Substitutions in an antibody Fv against a DUF86 protein

The starting design is an antibody Fv modelled against helices and adjoining loops of a bacterial DUF86 domain-containing protein. All structures and binding effects here, however plausible, are computed rather than measured.

Target: MDWPLIEQKLESLRRSIFRVKEKCPETAAGLAADYDAQDILSLNLTRAVQMCVDIGAHLVSDSKFPPPGTMGKTFDILCDVGIISADLAGRMKKAVGFRNIAVHNYESINWAIVFAIATTHIRDFEEFARAVSRLSDTH

Starting design: VH: QVQLVQSGAEVKKPGASVKVSCKASGYSLDMSLIHWVRQAPGQGLEWMGRINPEYFIIKYAPRLQDRVTMTRDTSTSTVYMELSSLRSEDTAVYYCARIAYSRRDDYWGQGTTVTVSS VL: DVVMTQSPLSLPVTLGQPASISCKSSQSLLASDGNNALHWFQQRPGQSPRRLIYKASNRGSGVPDRFSGSGSGTDFTLKISRVEAEDVGVYYCMQNRYDTSTFGQGTRLEIK

Here is the predicted structure of the unmutated complex.
């Protein structure tokens, strides 16, 4: 297990979370009308998802589990072994769905959904970061 | 092939403690979640708790949390469940199990009979 | 604590006939990804339990297709399309959506 690499990714994740919180408009309508905020939020939310997937993939790759076939399956494995709850795993898999839209179909983004991620569901990334941080504390 | 092999039967007096072992072979305890489940004679299954032995992540059933302790020895691929302040109602078969919810397979130990009698 | 309630608790069935077991949860088991954290286990006489169904409707390895699971949220059903003699045993539902897991009381299936 490369704990320095995991800590580096956790710091990058925290930085992306901070940028989202800092630049999120007050309302969903405000976000839908603000192209600069749209770019900042979509980029940093995509980075946050990617950091969580990368951390999860690294944790899984140091085991005898079969490799996950998708980004979402990484979170199912982390749930199976008790690192994250089933409910958090489900919420993280929804975040992967957003990342896939943002990367492949940017024009299809629903900015009301992005606003909900940036305000209400941003805590999911923080919860994931805490669960991973506890692992390094036991090593 | 994964096997979970448990320690042998125990007879204890009320107030004593019991420590049941569960040894994994054919599969690493790395990235594993081991459950402890007990079954009193003629009764249903009761979940006692779970342990990730690699990262020492433990959750106990609330009804038992004051009396149950789960530990591990990663060098021997073994997890332990210790139940203290035994009562006659703790008479049961104790199972360890590896249950995964994103995979099709589960593995169960053979069970360890613990009898608490005066 | 999430309470899991099974019915019936005793299920006498004629060989070759269908059987149905209900499991109700005191809290929703539907996770954010649309999967239900509800699983079914079988314990044959004198044996350790084994899992039959995971995530409400997925059969485990080696489980015959006469077993099926359905339901969502708080109400779940295990069905056996045609009961065979080897199906005698006790059936349990279990949830793992929350930090702790809980089993139902069990349903004893017997051939009458």
């Amino acid at each position: 297990m490369d704990w320095p690499l995991i800590e580096q990714k956790l710091e990058s994740l925290r930085r992306s979370i901070f940028r989202v919180k800092e630049k999120c408009p007050e309302t969903a309508a405000g976000l839908a009308a603000d192209y600069d905020a749209q770019d900042i939020l979509s980029l940093n939310l995509t980075r946050a998802v990617q950091m969580c997937v990368d951390i999860g993939a690294h944790l899984v790759s140091d085991s005898k589990f079969p490799p996950p076939g998708t980004m979402g399956k990484t979170f199912d494995i982390l749930c199976d072994v008790g690192i994250i709850s089933a409910d958090l795993a489900g919420r993280m898999k929804k975040a992967v769905g957003f990342r896939n839209i943002a990367v492949h179909n940017y024009e299809s983004i629903n900015w009301a959904i992005v606003f909900a991620i940036a305000t209400t569901h941003i805590r999911d990334f923080e919860e994931f970061a805490r669960a991973v941080s506890r692992l390094s504390d036991t090593h | 092939q994964v096997q979970l092999v448990q320690s042998g039967a125990e007879v204890k007096k009320p107030g004593a403690s019991v420590k049941v072992s569960c040894k994994a072979s054919g599969y690493s305890l790395d990235m594993s979640l081991i459950h402890w489940v007990r079954q009193a004679p003629g009764q249903g299954l009761e979940w006692m708790g779970r342990i990730n032995p690699e990262y020492f992540i433990i959750k106990y059933a609330p009804r038992l949390q004051d009396r149950v302790t789960m530990t591990r020895d990663t060098s021997t691929s073994t997890v332990y469940m210790e139940l203290s302040s035994l009562r006659s109602e703790d008479t049961a078969v104790y199972y360890c199990a590896r249950i995964a919810y994103s995979r099709r397979d589960d593995y169960w130990g053979q069970g360890t009979t613990v009898t608490v009698s005066s | 604590d999430v309470v899991m309630t099974q019915s019936p608790l005793s299920l006498p069935v004629t060989l070759g006939q269908p059987a149905s077991i209900s499991c109700k949860s005191s809290q929703s088991l539907l996770a954010s990804d649309g999967n239900n954290a509800l699983h079914w286990f079988q314990q044959r006489p004198g044996q350790s339990p084994r899992r039959l169904i995971y995530k409400a409707s997925n059969r485990g390895s080696g489980v015959p297709d006469r077993f099926s699971g359905s339901g969502s949220g708080t109400d779940f059903t295990l069905k056996i399309s045609r009961v065979e003699a080897e199906d005698v045993g006790v059936y349990y539902c279990m949830q793992n959506r929350y930090d702790t897991s809980t089993f139902g009381q069990g349903t004893r299936l017997e051939i009458k």

Numbering is sequential along each chain. Binder residues carry VH or VL, and the rest belong to the target.

VH M31, VH L33, VH Y55 and VH I57 cover a largely nonpolar patch that includes W3, F65, V81, I83 and L135, while CDR-H3 hydrogen-bonds to D80. VL D33 forms a salt bridge with K93, as does VL R97 with D87.

VH I99 only grazes D80. How does VH I99N change binding? It sharply erodes predicted binding, and the Fv has no reliable placement. So faint a contact cannot explain this; isoleucine may instead support the shape of CDR-H3.

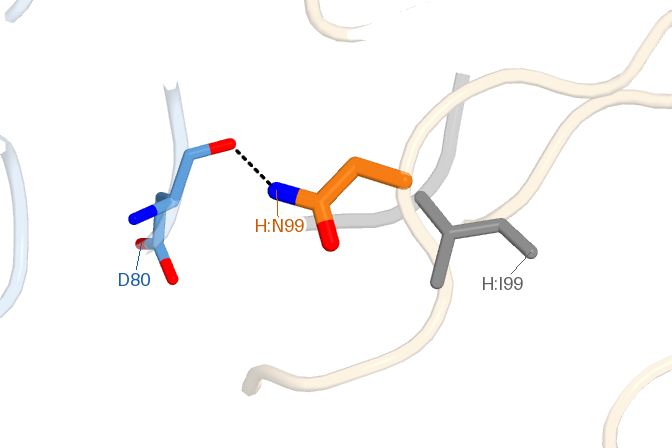
VH I99N near D80, with the old side chain gray, the new one orange and target residues blue. Throughout, dashed lines are the polar contacts of just the one model drawn; a bond that most other predictions lack is treated as absent in the text.

VH Y101 hydrogen-bonds to D80 through its backbone. Does VH Y101S retain, exceed or fall short of the starting design's binding? It is predicted to fall far short, with no dependable pose. Serine has the same backbone, so the ring probably helps position the loop.

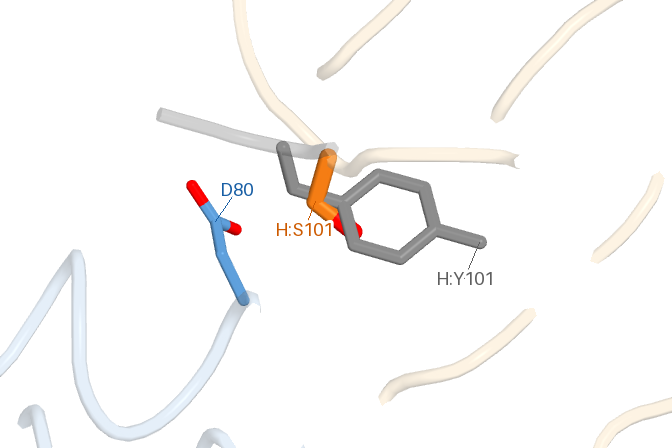
VH Y101S with target D80.

How does VH Y101R, at the same D80 contact, look for binding? Very poor; modelled binding deteriorates steeply, and the placement is again uncertain. Neither a small polar nor a long charged side chain replaces tyrosine, which suggests a need for its aromatic shape.

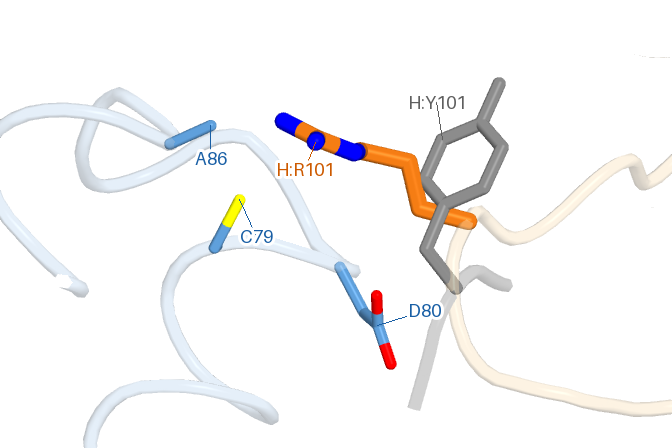
VH Y101R with target C79, D80 and A86.

In CDR-H2, VH N52 hydrogen-bonds to the V81 backbone. What's the likely effect of VH N52V? A large predicted loss in binding, without a trustworthy pose. Valine's side chain cannot make that bond, which may remove an anchor.

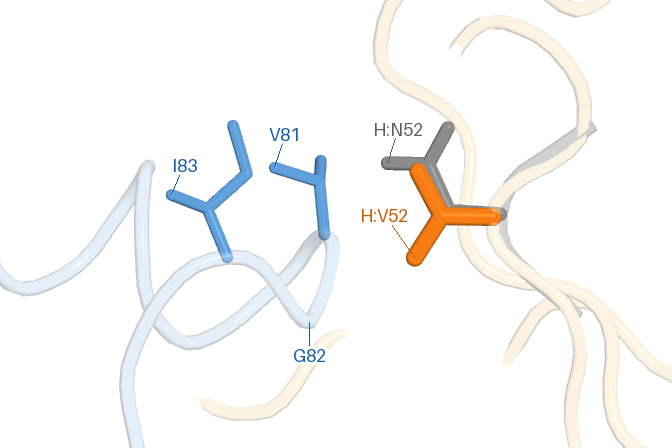
VH N52V, overlaid on the earlier design's pose, with target V81, G82 and I83.

The backbone of VH E54 bonds to H139. How does VH E54K change binding? It boosts predicted binding, and this design becomes the running best. Lysine only brushes M1 and D62, and VH M31 loses V60. Reversing the charge near acidic D62 may matter more than any direct contact.

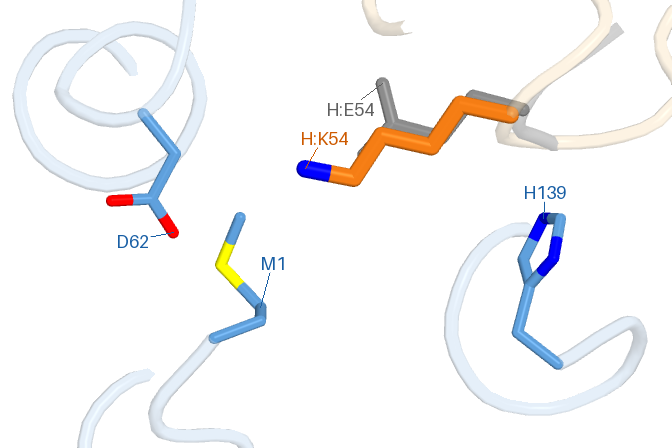
VH E54K with target M1, D62 and H139.

VH Y55 rests against W3, I83 and L135, its backbone now bonded to T138. Does VH Y55T match, beat or trail the running best? It trails far behind in computed binding and finds no convincing placement. Threonine is probably too short to cover this hydrophobic patch.

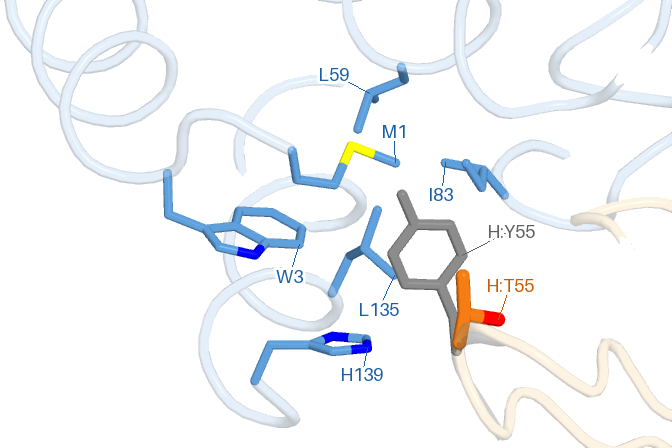
VH Y55T with target W3, I83 and L135.

VH R103, in CDR-H3, leans on F65. How does VH R103K look? Poor; predicted binding deteriorates. Lysine keeps the charge but makes no lasting contact, and VH Y101 and VH S102 lose their backbone bonds to D80. Arginine's flat end may brace the loop against the aromatic ring.

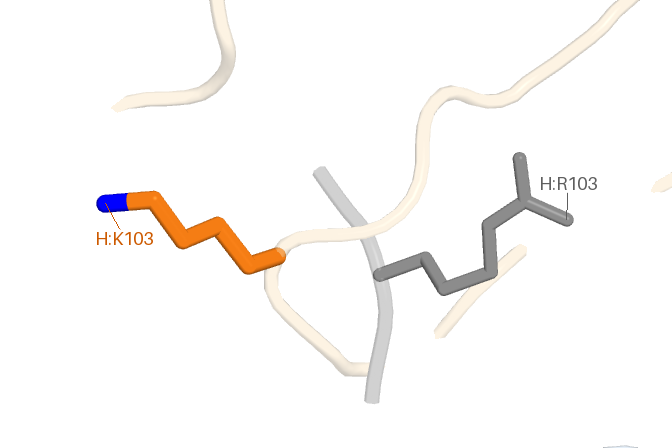
VH R103K, with the old binder overlaid on the new pose.

In CDR-L1, VL S32 touches G90 and bonds through its backbone to D87 and K94. What is VL S32Y likely to do? A loss in binding is expected. Tyrosine lies against G90 and R91 without either bond, so its bulk may displace the loop.

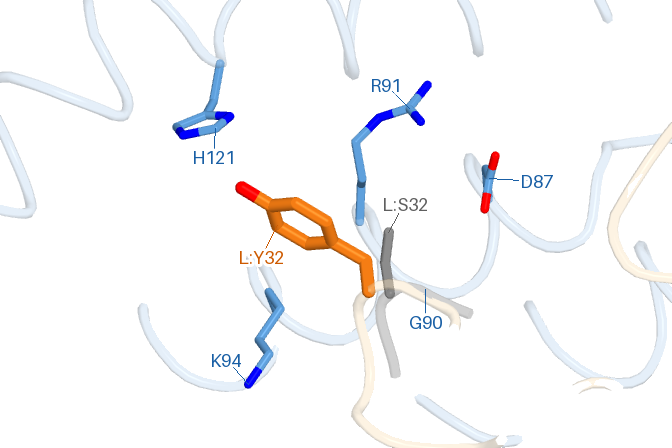
VL S32Y with target D87, G90, R91 and K94.

VL R97, in CDR-L3, forms the salt bridge with D87. How does VL R97L change binding? It greatly boosts predicted binding and joins VH E54K in the running best. Leucine packs against D87 and makes backbone-to-backbone hydrogen bonds with A86 and D87. VL Y98 gains contact with D87 and VH A100 with D80, while VH Y55 trades its T138 bond for one to the L59 backbone and VL S32 loses its K94 bond. A close backbone fit seems worth more here than the charge pair.

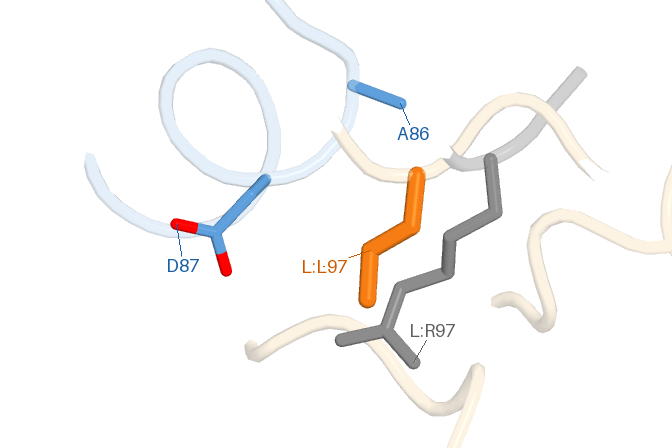
VL R97L with target A86 and D87.

VH Y55 now covers W3, I83, L135 and H139 and bonds to L59, while VL D33 touches G90 and pairs with K93 near acidic D76. Does VH Y55Q + VL D33Y retain, exceed or fall short of the running best's binding? It is predicted to fall far short. Glutamine touches L135 and bonds to H139, and the new tyrosine lies along K93 and K94. Lost hydrophobic cover, the lost salt bridge or both could be responsible.

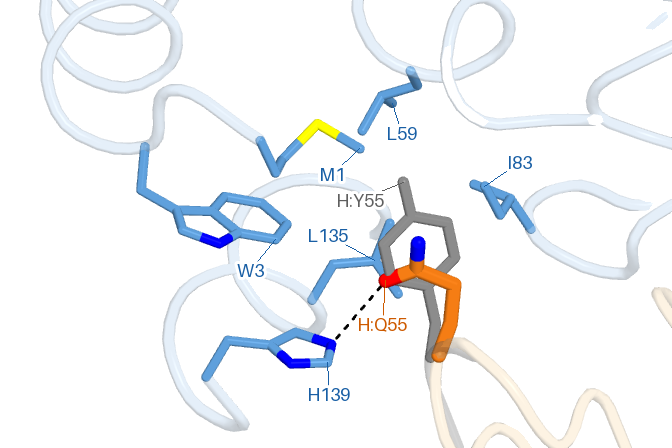
VH Y55Q with target W3, I83, L135 and H139.

VH A100 sits against D80. How does VH A100N look? Unremarkable, with modelled binding about unchanged, so alanine stays. Asparagine scarcely reaches D80, but a new salt bridge between VL K55 and D76 may compensate.

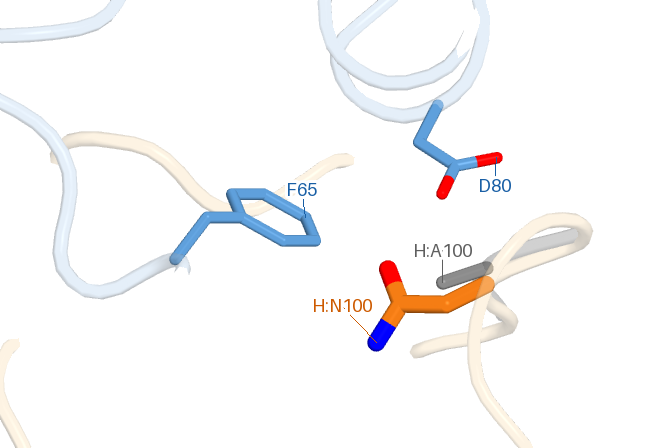
VH A100N with target F65 and D80.

VH I57 contacts I83 and L135. What's the likely effect of VH I57Q? No real change in predicted binding, and isoleucine stays. Glutamine keeps only L135, and VH Y55 loses its L59 bond. This part of the patch appears to tolerate a polar side chain.

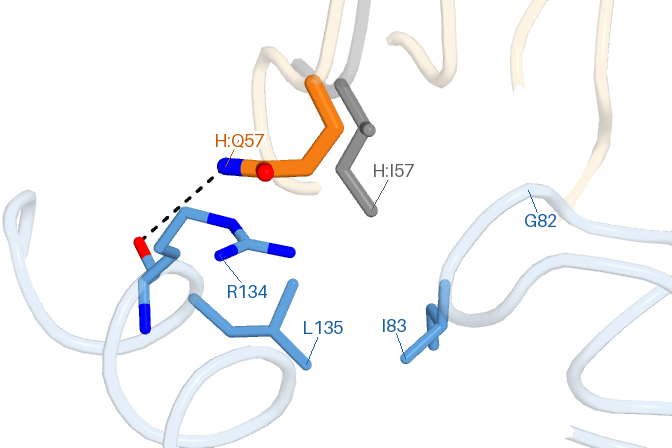
VH I57Q with target I83 and L135.

VH Y55 still covers the patch around W3 and bonds to L59, while VL A31 hardly meets A86. How does VH Y55M + VL A31L change binding? It boosts computed binding, and both substitutions enter the running best. Methionine fits against W3 and I83 with a backbone bond to H139, and leucine reaches A86. VH D30 gains K64 and VL K55 pairs with D76, though VH S102 leaves D76 and VL L97 keeps only its backbone bond to D87. Both new side chains plausibly suit their nonpolar neighbours, but neither can be credited alone.

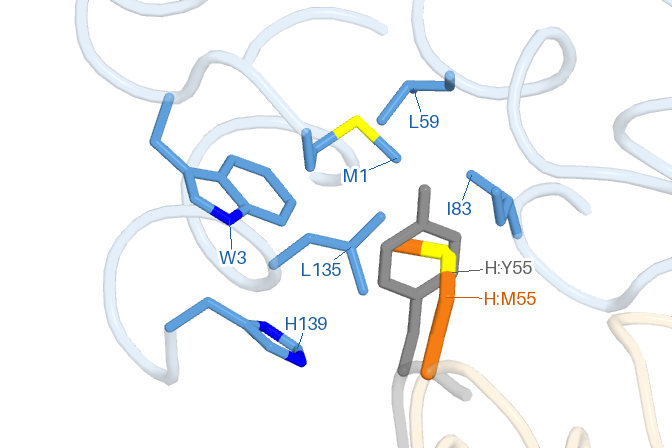
VH Y55M with target W3, I83 and H139.

VH S32, in CDR-H1, skims F65, and VL Y98 rests on D87. Does VH S32Y + VL Y98G match, beat or trail the running best? It roughly matches it in predicted binding and is not kept. The new tyrosine packs against F65, and its loop gains contacts with S63 and K64. Glycine merely grazes S85 and VH M55 loses I83, so gains and losses may cancel.

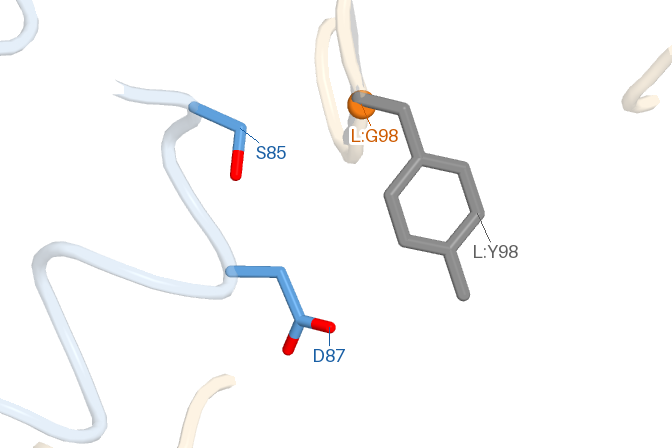
VL Y98G with target S85 and D87.

How does VH S32P look, replacing that same serine near F65? Neutral, with computed binding much the same, so serine stays. Proline meets F65 and V81, VH D30 touches S63 and bonds to the K64 backbone, and VH K54 bonds to the D62 backbone. Why these added contacts bring no gain is unclear.

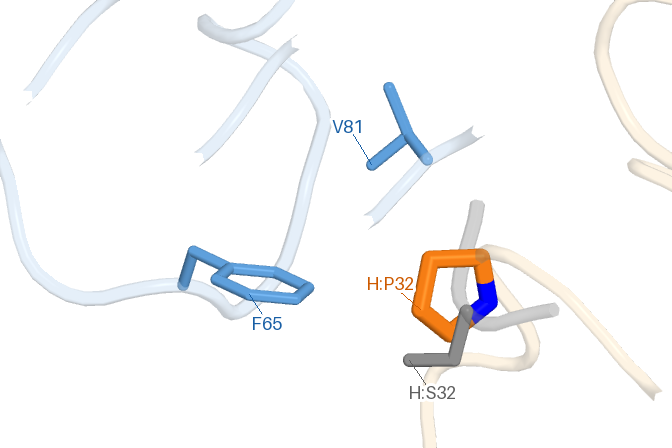
VH S32P with target F65 and V81.

VL L97 bonds backbone to backbone with D87. What is VL L97D likely to do? A loss in binding is predicted. That bond disappears, along with the VL Y98 contact on D87 and the VL K55 salt bridge, although VH Y101 gains A86 and VL L31 gains D87. Aspartate sits close to the like-charged D87 and is probably repelled.

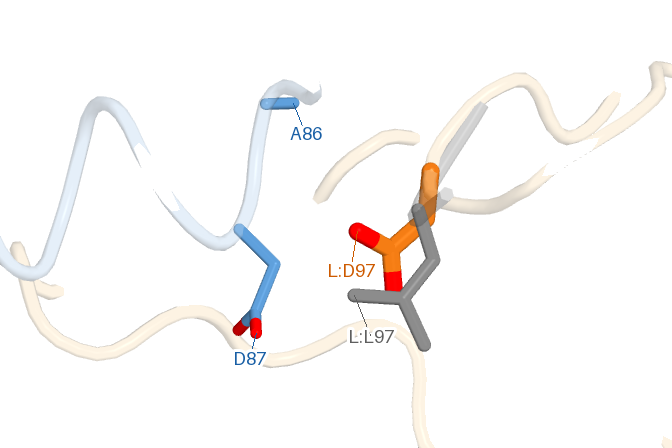
VL L97D with target A86 and D87.

VL Y98 lies against D87. How does VL Y98L change binding? It leaves predicted binding about as is, and tyrosine stays. Leucine makes the same contact, suggesting that the ring is dispensable.

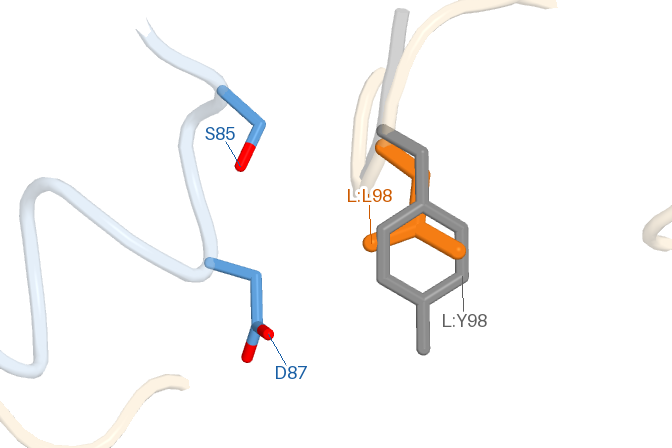
VL Y98L with target S85 and D87.

The best design overall carries VH E54K + VH Y55M + VL A31L + VL R97L. It is predicted to bind far better than the start, and its interface is modelled with confidence.

Final design: VH: QVQLVQSGAEVKKPGASVKVSCKASGYSLDMSLIHWVRQAPGQGLEWMGRINPKMFIIKYAPRLQDRVTMTRDTSTSTVYMELSSLRSEDTAVYYCARIAYSRRDDYWGQGTTVTVSS VL: DVVMTQSPLSLPVTLGQPASISCKSSQSLLLSDGNNALHWFQQRPGQSPRRLIYKASNRGSGVPDRFSGSGSGTDFTLKISRVEAEDVGVYYCMQNLYDTSTFGQGTRLEIK

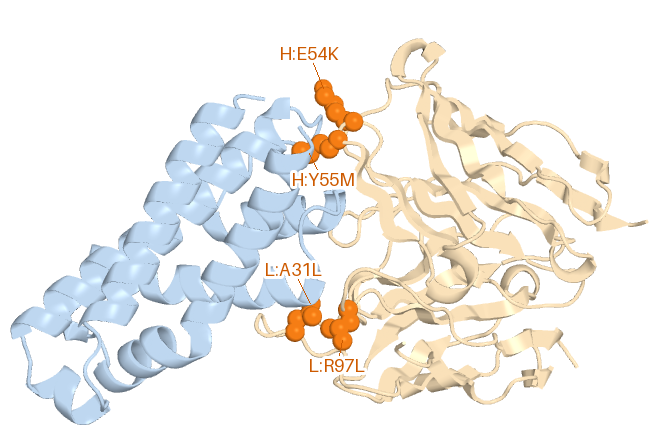
The final complex, with the target pale blue, the binder pale orange and side chains that differ from the start as orange spheres.

What does this target want from a binder? The predictions favor hydrogen bonds to D80 from VH Y101 and VH S102, and to the V81 backbone from VH N52, apparently supported by VH I99 and VH R103. Around these they favor nonpolar cover: VH M31 and VH L33 over V81, and a large hydrophobic side chain such as methionine or tyrosine at VH 55 against W3 and I83. Lysine is preferred to glutamate at VH 54.

Near A86 and D87, they favor leucine at VL 97 over either charged residue tried. Leucine at VL 31 and aspartate at VL 33 have support only from paired substitutions. VH 32, VH 57, VH 100 and VL 98 tolerate the changes tried. The predictions argue against disturbing VH N52, VH I99, VH Y101 or VH R103, and against a small polar residue at VH 55, a bulky ring at VL 32 or an acid facing D87.